The target was an SGNH hydrolase-type esterase domain-containing protein from an unclassified Gemmatimonadota bacterium, possibly a single domain of the full protein. Its binding site centered on a β-strand, with helices and loops on either side. The starting design was a 94-residue minibinder.

Target sequence: MPDLQQRWITDTLDLKPDVMSILIGVNDFWHTLTHGYTGTVQDYEQQYTALLDDTRRALPRVQVIVLEPFVLRTGAVDARWFPEFDQRRAAAARVASHARATFVPLQSIFDQRIRTAPPAYWAADGVHPTPAGHAVIAEHWRRAAHL

Starting binder sequence: MNPDDEVEVVRVFPPVPHPFDPSRKVWRVIVEITLRGDPDRPLKILFIGEVSSPADEPVPSEEDVQSAFPDVSAVFDLEELARRVIERIRRQLQ

The predicted pose of the binder on its target:
């Protein structure tokens, strides 16, 4: 999140969007596992909350859409991810609720989809969606945005 | 899609290595979409997303990604867009 915090005003708020759509949280966890990035679940939640609080103050009418960070248990995703990833996922839901943002519950959406096709069909490494996975995200995003 | 709809790549962030697959990396992008269905009241949408790509490939510049956007719906498959940009760059260097 430090990269986003550093440029938030210039790269987002100054553009005065009508809608802001955000999917973040997997990359910060990634950093914790591999590069000594020490951001906790609490740091993630506090920093994300601060970004959206700043957004609400500057752009009180903006529609914020929080896309839930999600993973599927295949490829790169194994037991080492849990329970911390579930805690980060729950933190994103709390952030969305606090900011009165629209929340797209991607984890439960894909948990249903894997009943019809294996996890790798939707996200080959468990983290990054395939074209089929992106189509599901786009469909649910359009519904949430009323587009 | 309205043919007047616009896309602007606001920022492409420096990558970080993939933690479990050394052949891949992860990076973030900010994209602005302007929907012009109502020419007097365009709708501006920001997407903040993450992209995974092969570690041995460069991260495309904002300009490279910008010039390669086929339409605004490509924001939902930024990995495919990035792949196409990189392939185009590689062919131009051969």
């Amino acid at each position: 999140m430090p990269d986003l915090q550093q440029r938030w005003i210039t790269d987002t708020l100054d553009l005065k969007p009508d809608v802001m759509s955000i999917l973040i949280g997997v990359n910060d966890f990634w950093h914790t596992l591999t590069h000594g990035y020490t951001g906790t679940v609490q740091d993630y939640e506090q920093q994300y909350t601060a970004l959206l609080d700043d957004t609400r103050r500057a752009l009180p009418r903006v529609q914020v859409i929080v896309l839930e960070p999600f993973v599927l248990r295949t490829g790169a995703v194994d037991a080492r991810w849990f329970p911390e990833f579930d805690q980060r996922r729950a933190a994103a839901a709390r952030v969305a609720s606090h900011a009165r943002a629209t929340f797209v519950p991607l984890q439960s959406i894909f948990d249903q989809r894997i009943r019809t096709a294996p996890p790798a069909y939707w996200a080959a490494d468990g983290v990054h969606p395939t074209p089929a996975g992106h189509a599901v995200i786009a469909e649910h995003w359009r519904r949430a945005a009323h587009l | 899609m309205n043919p007047d709809d616009e896309v602007e790549v606001v920022r492409v962030f420096p990558p970080v290595p993939h933690p479990f697959d050394p052949s891949r990396k992860v990076w973030r992008v900010i994209v602005e979409i302007t929907l012009r269905g109502d020419p007097d009241r365009p709708l501006k949408i920001l997407f903040i997303g993450e992209v995974s790509s092969p570690a041995d490939e460069p991260v495309p510049s904002e300009e490279d990604v910008q010039s390669a956007f086929p339409d605004v719906s490509a924001v939902f498959d930024l990995e495919e867009l990035a792949r196409r940009v990189i392939e185009r760059i590689r062919r131009q260097l051969q």

All structures and changes in binding described here were predicted by computation, and none was measured.

The binder's third strand paired with the target strand running from V19 to L23. Each variant was made from the baseline, the best design up to that point, and compared with it. Substituted residues always belong to the binder, and the residues they contact belong to the target.

## Variant 1: V16->Q, K44->E, I45->W

Loop residue V16 grazed target N27 and H31. On the third strand, K44 hydrogen-bonded to L15, D18 and V19, and I45 rested against V19 and W141.

The variant was a much poorer predicted binder and was dropped. It had no reliable pose, so its contacts were unknown. Glutamate may have been repelled by target D18, or tryptophan may have crowded W141.

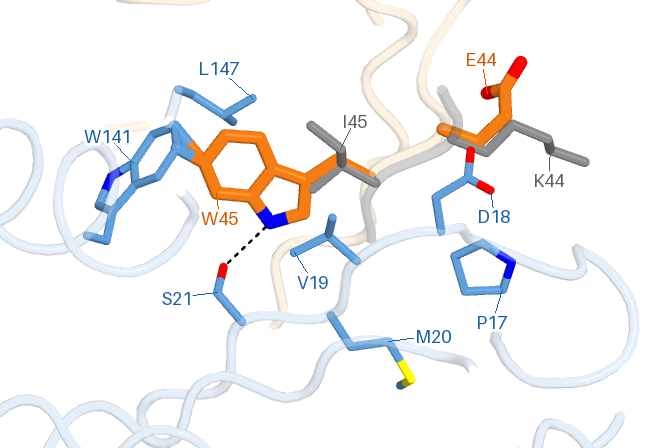
I45->W and K44->E are shown near target D18, V19 and W141, with old side chains gray, new ones orange and target residues blue. Here and below, any dashes link polar atoms that lie close in one sampled model; some don't hold up in repeat predictions, and the text doesn't count them.

## Variant 2: E32->Q, F76->L

E32, on the second strand, brushed target L15. Loop residue F76 lay against A138 and W141 and hydrogen-bonded through its backbone to H134.

Predicted binding was essentially unchanged, and the baseline stayed. Q32 still brushed L15, while L76 made only faint contact with A138 and W141. The aromatic ring was apparently dispensable in this design.

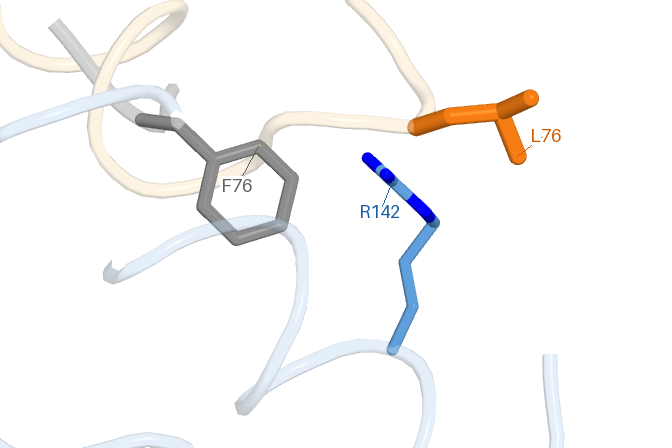
F76->L is shown near target R142, with the old binder overlaid on the new pose.

## Variant 3: R28->L, S73->K

R28, on the second strand, formed salt bridges with target D3 and D28. S73, in the second helix, just reached R142.

The pair was predicted to stabilize the complex and became the baseline. L28 settled against I24, N27 and F29, whereas K73 found no lasting partner. Binder F13 and F20 also gained contacts. Burying nonpolar surface may have outweighed the salt bridges, which water weakens when they are exposed, but neither substitution was tested alone.

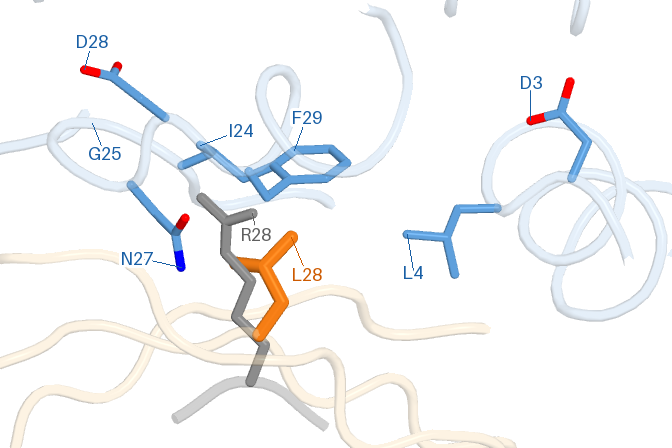
R28->L is shown with target D3, I24, N27, D28 and F29.

## Variant 4: I48->V, S52->T

Both positions lay on the third strand. I48 contacted target W8, M20 and I22 and paired with the backbone of S21 and L23, while S52 hydrogen-bonded to H128.

This variant was neither a better nor a poorer predicted binder, and it was not kept. V48 lost M20 but retained its other partners, and T52 still engaged H128. Valine, β-branched like isoleucine, probably preserved the strand's shape.

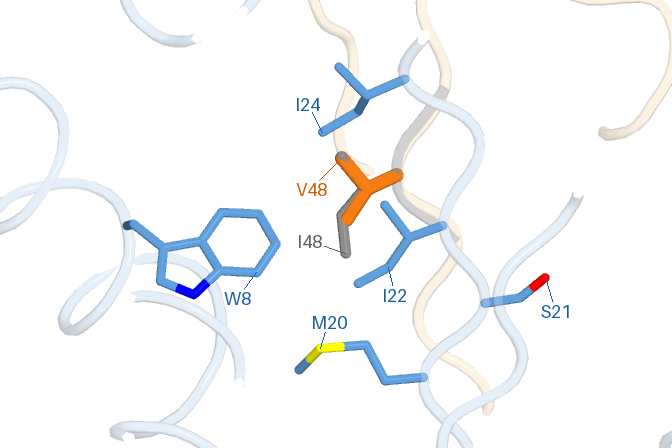
I48->V is shown with target W8, M20 and I22.

## Variant 5: D21->F, E50->L, D71->E

Loop residue D21 grazed target R80, and D71 in the second helix had no steady partner. E50, on the third strand, paired with L23, touched I24 and N27, and hydrogen-bonded to the backbone of G25, V26 and N27.

The result was a better predicted binder, and all three substitutions were carried forward. In a shifted pose, E71 hydrogen-bonded to S21 and lay against L67 and W141, while binder P70 gained I137. F21 only skimmed N27, and L50 lost steady contact with the target. Glutamate's extra reach at 71 plausibly offset the loss at 50, since an improved variant can conceal a costly substitution.

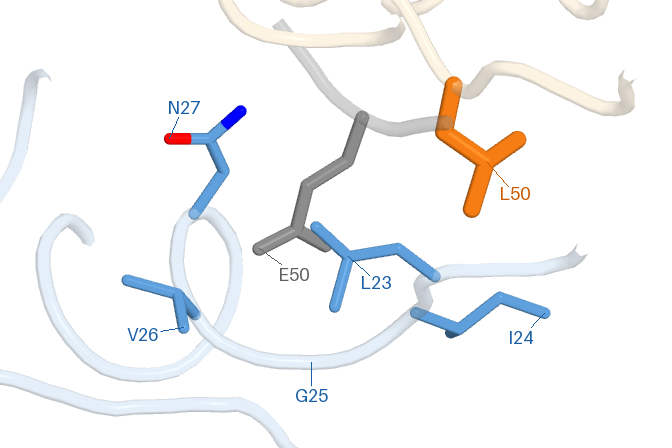
E50->L is shown beside target L23 through N27.

## Variant 6: L43->V, L46->V

On the third strand, L43 leaned on target D18. L46 nestled among T12, L15, P17 and M20 and paired with the backbone of V19 and S21.

Predicted stability stayed about level, so the baseline stood. V43 made only light contacts, and V46 gave up T12 and M20 but kept L15, P17 and the strand pairing. Smaller nonpolar side chains seemed adequate while the backbone bonds held.

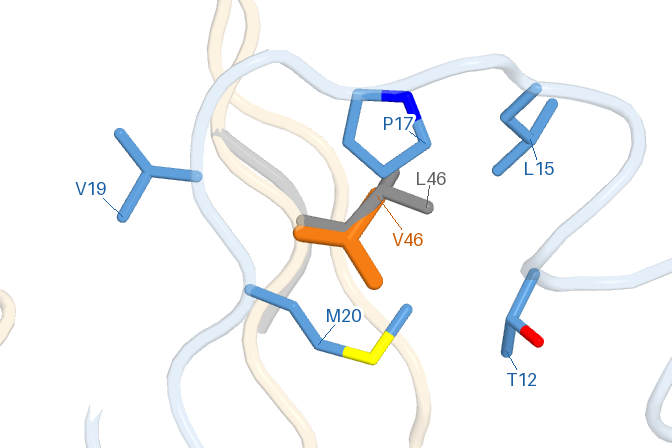
L46->V is shown with target T12, L15, P17 and M20.

## Variant 7: Q66->V, A74->Y

Q66, in the first helix, grazed target H134. A74, in the second, sat against A138 and W141 and made a backbone hydrogen bond to R142.

These substitutions were predicted to destabilize the complex and were discarded. V66 still grazed H134. Y74 touched A138, E139 and R142 but lost W141 and the hydrogen bond, and binder K73 and L78 lost H134. The large ring may have prevented close approach to the target helix.

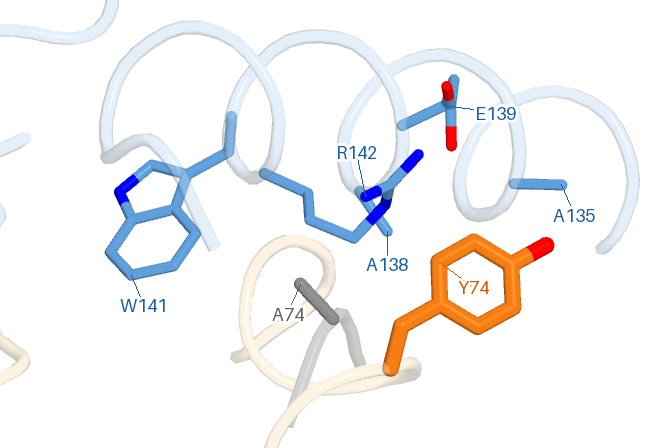
A74->Y is shown with target A138, E139, W141 and R142.

## Variant 8: K44->W, K73->F

K44 hydrogen-bonded to the backbone of target L15 and to D18 and V19. K73 by now lay along H134, A135 and A138.

A much poorer predicted binder resulted, and the baseline was retained. W44 kept the backbone-mediated bonds to D18 and V19 but lost the bond to L15, while F73 lost H134. Removing two positive charges near acidic target residues may also have mattered, though the two effects could not be separated.

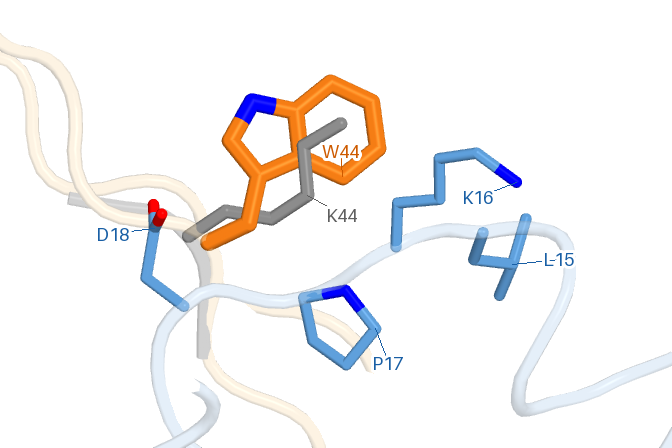
K44->W is shown with target L15, K16, P17 and D18.

## Variant 9: E71->K, K73->Y

In the second helix, E71 hydrogen-bonded to target S21 and touched L67 and W141. K73 contacted H134, A135 and A138.

The combination was predicted to destabilize the complex severely and was dropped. The pose shifted, K71 had no stable contact, and Y73 only brushed R142. Binder A74 also lost A138, W141 and R142. Lysine cannot accept a hydrogen bond as glutamate does, so the helix may have lost an anchor, though tyrosine could also have displaced it.

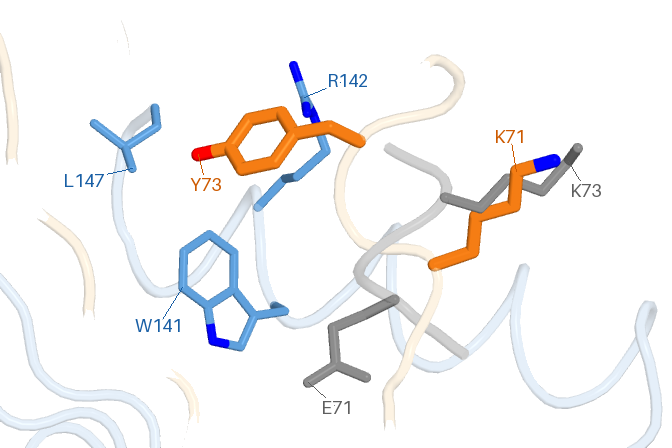
E71->K and K73->Y are shown near target W141, R142 and L147, with the old binder overlaid on the new pose.

## Variant 10: L46->K, I48->F

Both residues belonged to the paired strand. L46 contacted target T12, L15, P17 and M20, and I48 contacted W8 and I22.

The variant was a far poorer predicted binder and was not kept. No trustworthy pose emerged. Burying a charge at 46 or fitting a rigid ring at 48 could each have disrupted this largely nonpolar patch.

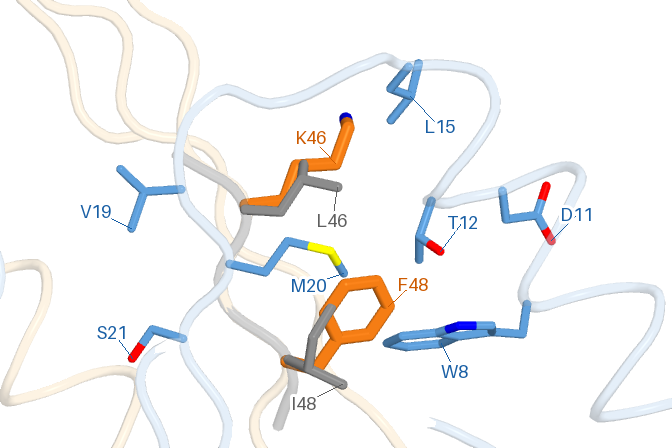
L46->K and I48->F are shown near target W8, T12, L15 and M20, with the variant overlaid on the earlier design's pose.

## Variant 11: F20->N, E32->L, I45->H

Loop residue F20 lightly touched target D28 and T38, and E32 brushed L15. I45 rested on V19 and W141.

Together the substitutions were predicted to destabilize the complex, and the baseline stayed. N20 grazed W81, and L32 had no steady partner. H45 kept V19 and W141, but binder L43, L46 and I48 each lost a contact. Polar histidine may have loosened the strand's fit.

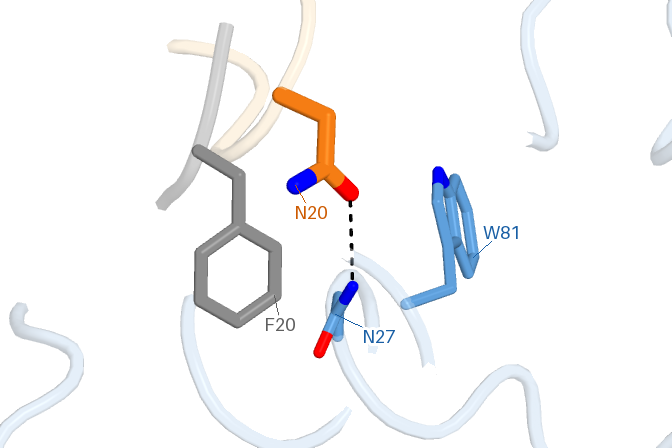
F20->N is shown near target N27 and W81, with the old binder overlaid on the new pose.

## Variant 12: F20->Y, L43->E

F20 skimmed target D28 and T38, and L43 leaned on D18.

This too was a poorer predicted binder and was set aside. Y20 made faint contacts with V26, G39 and R88. E43 remained against D18, and binder K44 lost its bond to L15. Repulsion between the neighboring carboxylates was a likely cause, although a cost from tyrosine could not be excluded.

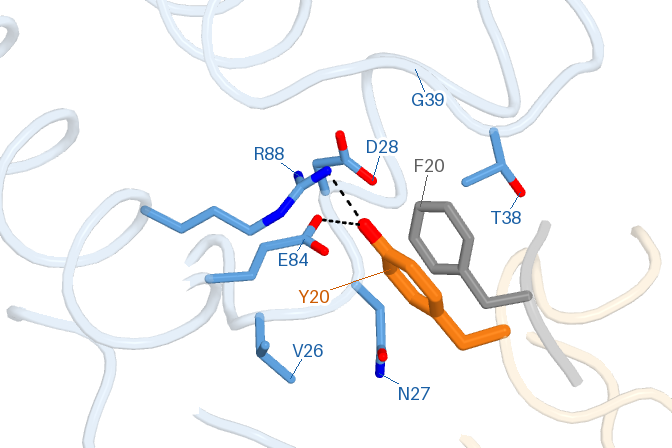
F20->Y is shown near target V26, D28, T38, G39 and R88, with the old binder overlaid on the new pose.

## Variant 13: L50->E, Q66->E

L50 had no steady target contact, and Q66 grazed target H134.

The substitutions were predicted to stabilize the complex, and both entered the baseline. E50 again hydrogen-bonded to the backbone of G25, V26 and N27, while E66 only grazed H134. Binder I48 regained its pairing with L23, D64 bonded to H128, and F20 met E84. A carboxylate suits a loop that offers backbone NH groups, so E50 was the likelier contributor, though it was not tested alone.

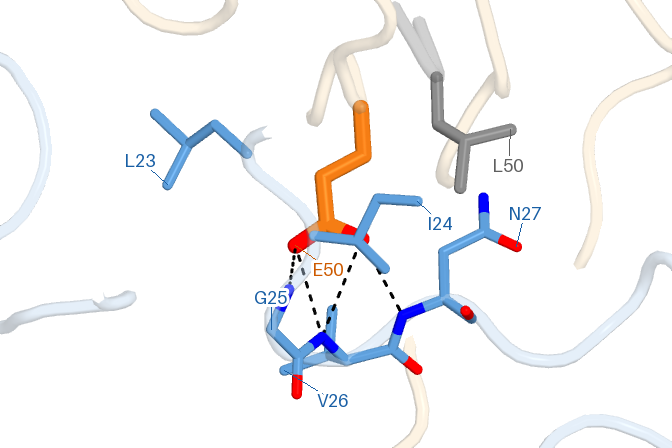
L50->E is shown with target I24, G25, V26 and N27.

## Variant 14: E32->V, I48->M

E32 brushed target L15. I48 touched W8 and I22 and paired with S21 and L23.

The variant proved a much poorer predicted binder and was discarded. Yet V32 pressed against L15, and M48 kept its partners while adding I24, W30 and L51. Binder V10, F20 and F21 lost contacts, but the contacts did not readily explain so large a drop. Methionine's length and flexibility may have fitted the strand less well.

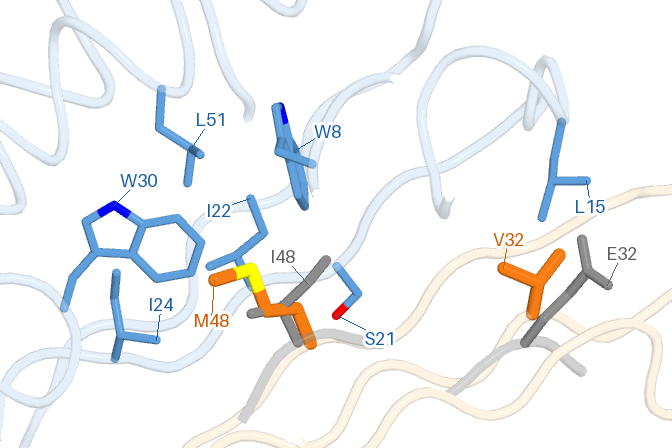
I48->M and E32->V are shown with target W8, L15, I22, I24, W30 and L51.

## Variant 15: I30->Y, P70->L, K73->Y

I30, on the second strand, touched target T12. In the second helix, P70 contacted L23 and I137, and K73 contacted H134.

The set was predicted to destabilize the complex and was not adopted. Y30 added W8 and D11, L70 exchanged L23 for P129 and H134, and Y73 moved to A138. Elsewhere, binder L46 lost L15, F20 lost E84, and E50 traded its bond to V26 for one to D28. The added bulk may have disturbed the existing fit.

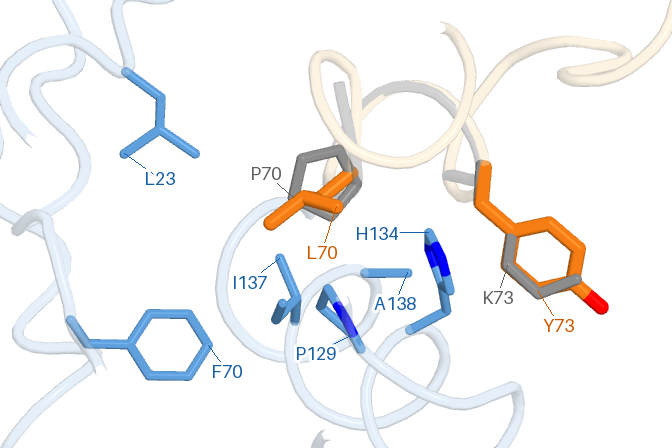
P70->L and K73->Y are shown with target L23, P129, H134, I137 and A138.

## What the predictions favored

Variant 13 was the best design, a far better predicted binder than the start, with a confidently modelled interface. It carried D21->F, R28->L, Q66->E, D71->E and S73->K, with the original E50 restored.

Final binder sequence: MNPDDEVEVVRVFPPVPHPFFPSRKVWLVIVEITLRGDPDRPLKILFIGEVSSPADEPVPSEEDVESAFPEVKAVFDLEELARRVIERIRRQLQ

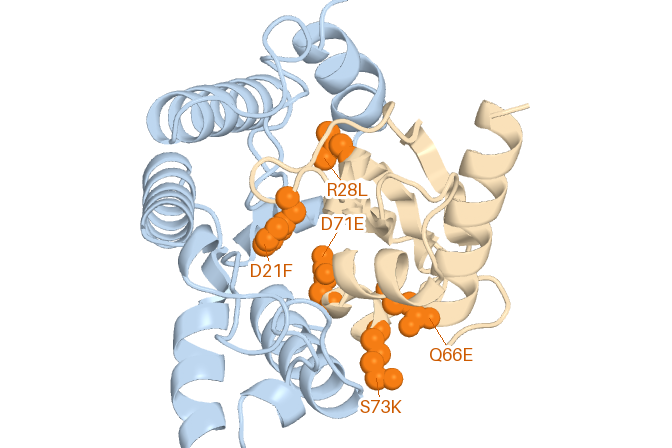
The final complex is shown with the target pale blue, the binder pale orange and side chains differing from the start as orange spheres.

Because substitutions came in groups, preferences at single positions were inferences. The predictions favored a binder strand paired with target V19 to L23, carrying aliphatic side chains at 45, 46 and 48 toward V19, W141, L15, W8 and I22. Valine was tolerated at 46 and 48. Lysine at 44 and glutamate at 50 supplied hydrogen bonds to the target backbone at either end.

Around that strand, the predictions favored leucine at binder position 28 against target F29, and phenylalanines at 20 and 21 near W81. In the second helix, they favored glutamate at 71 reaching S21, lysine at 73 beside H134, and compact residues at 70 and 74 against I137, A138 and W141.

The features to avoid, judging from the poorer predicted binders, were acidic side chains at 43 or 44 near target D18, polar or charged residues at 45 and 46, longer or bulkier ones at 45 and 48, and aromatic rings at 73 or 74.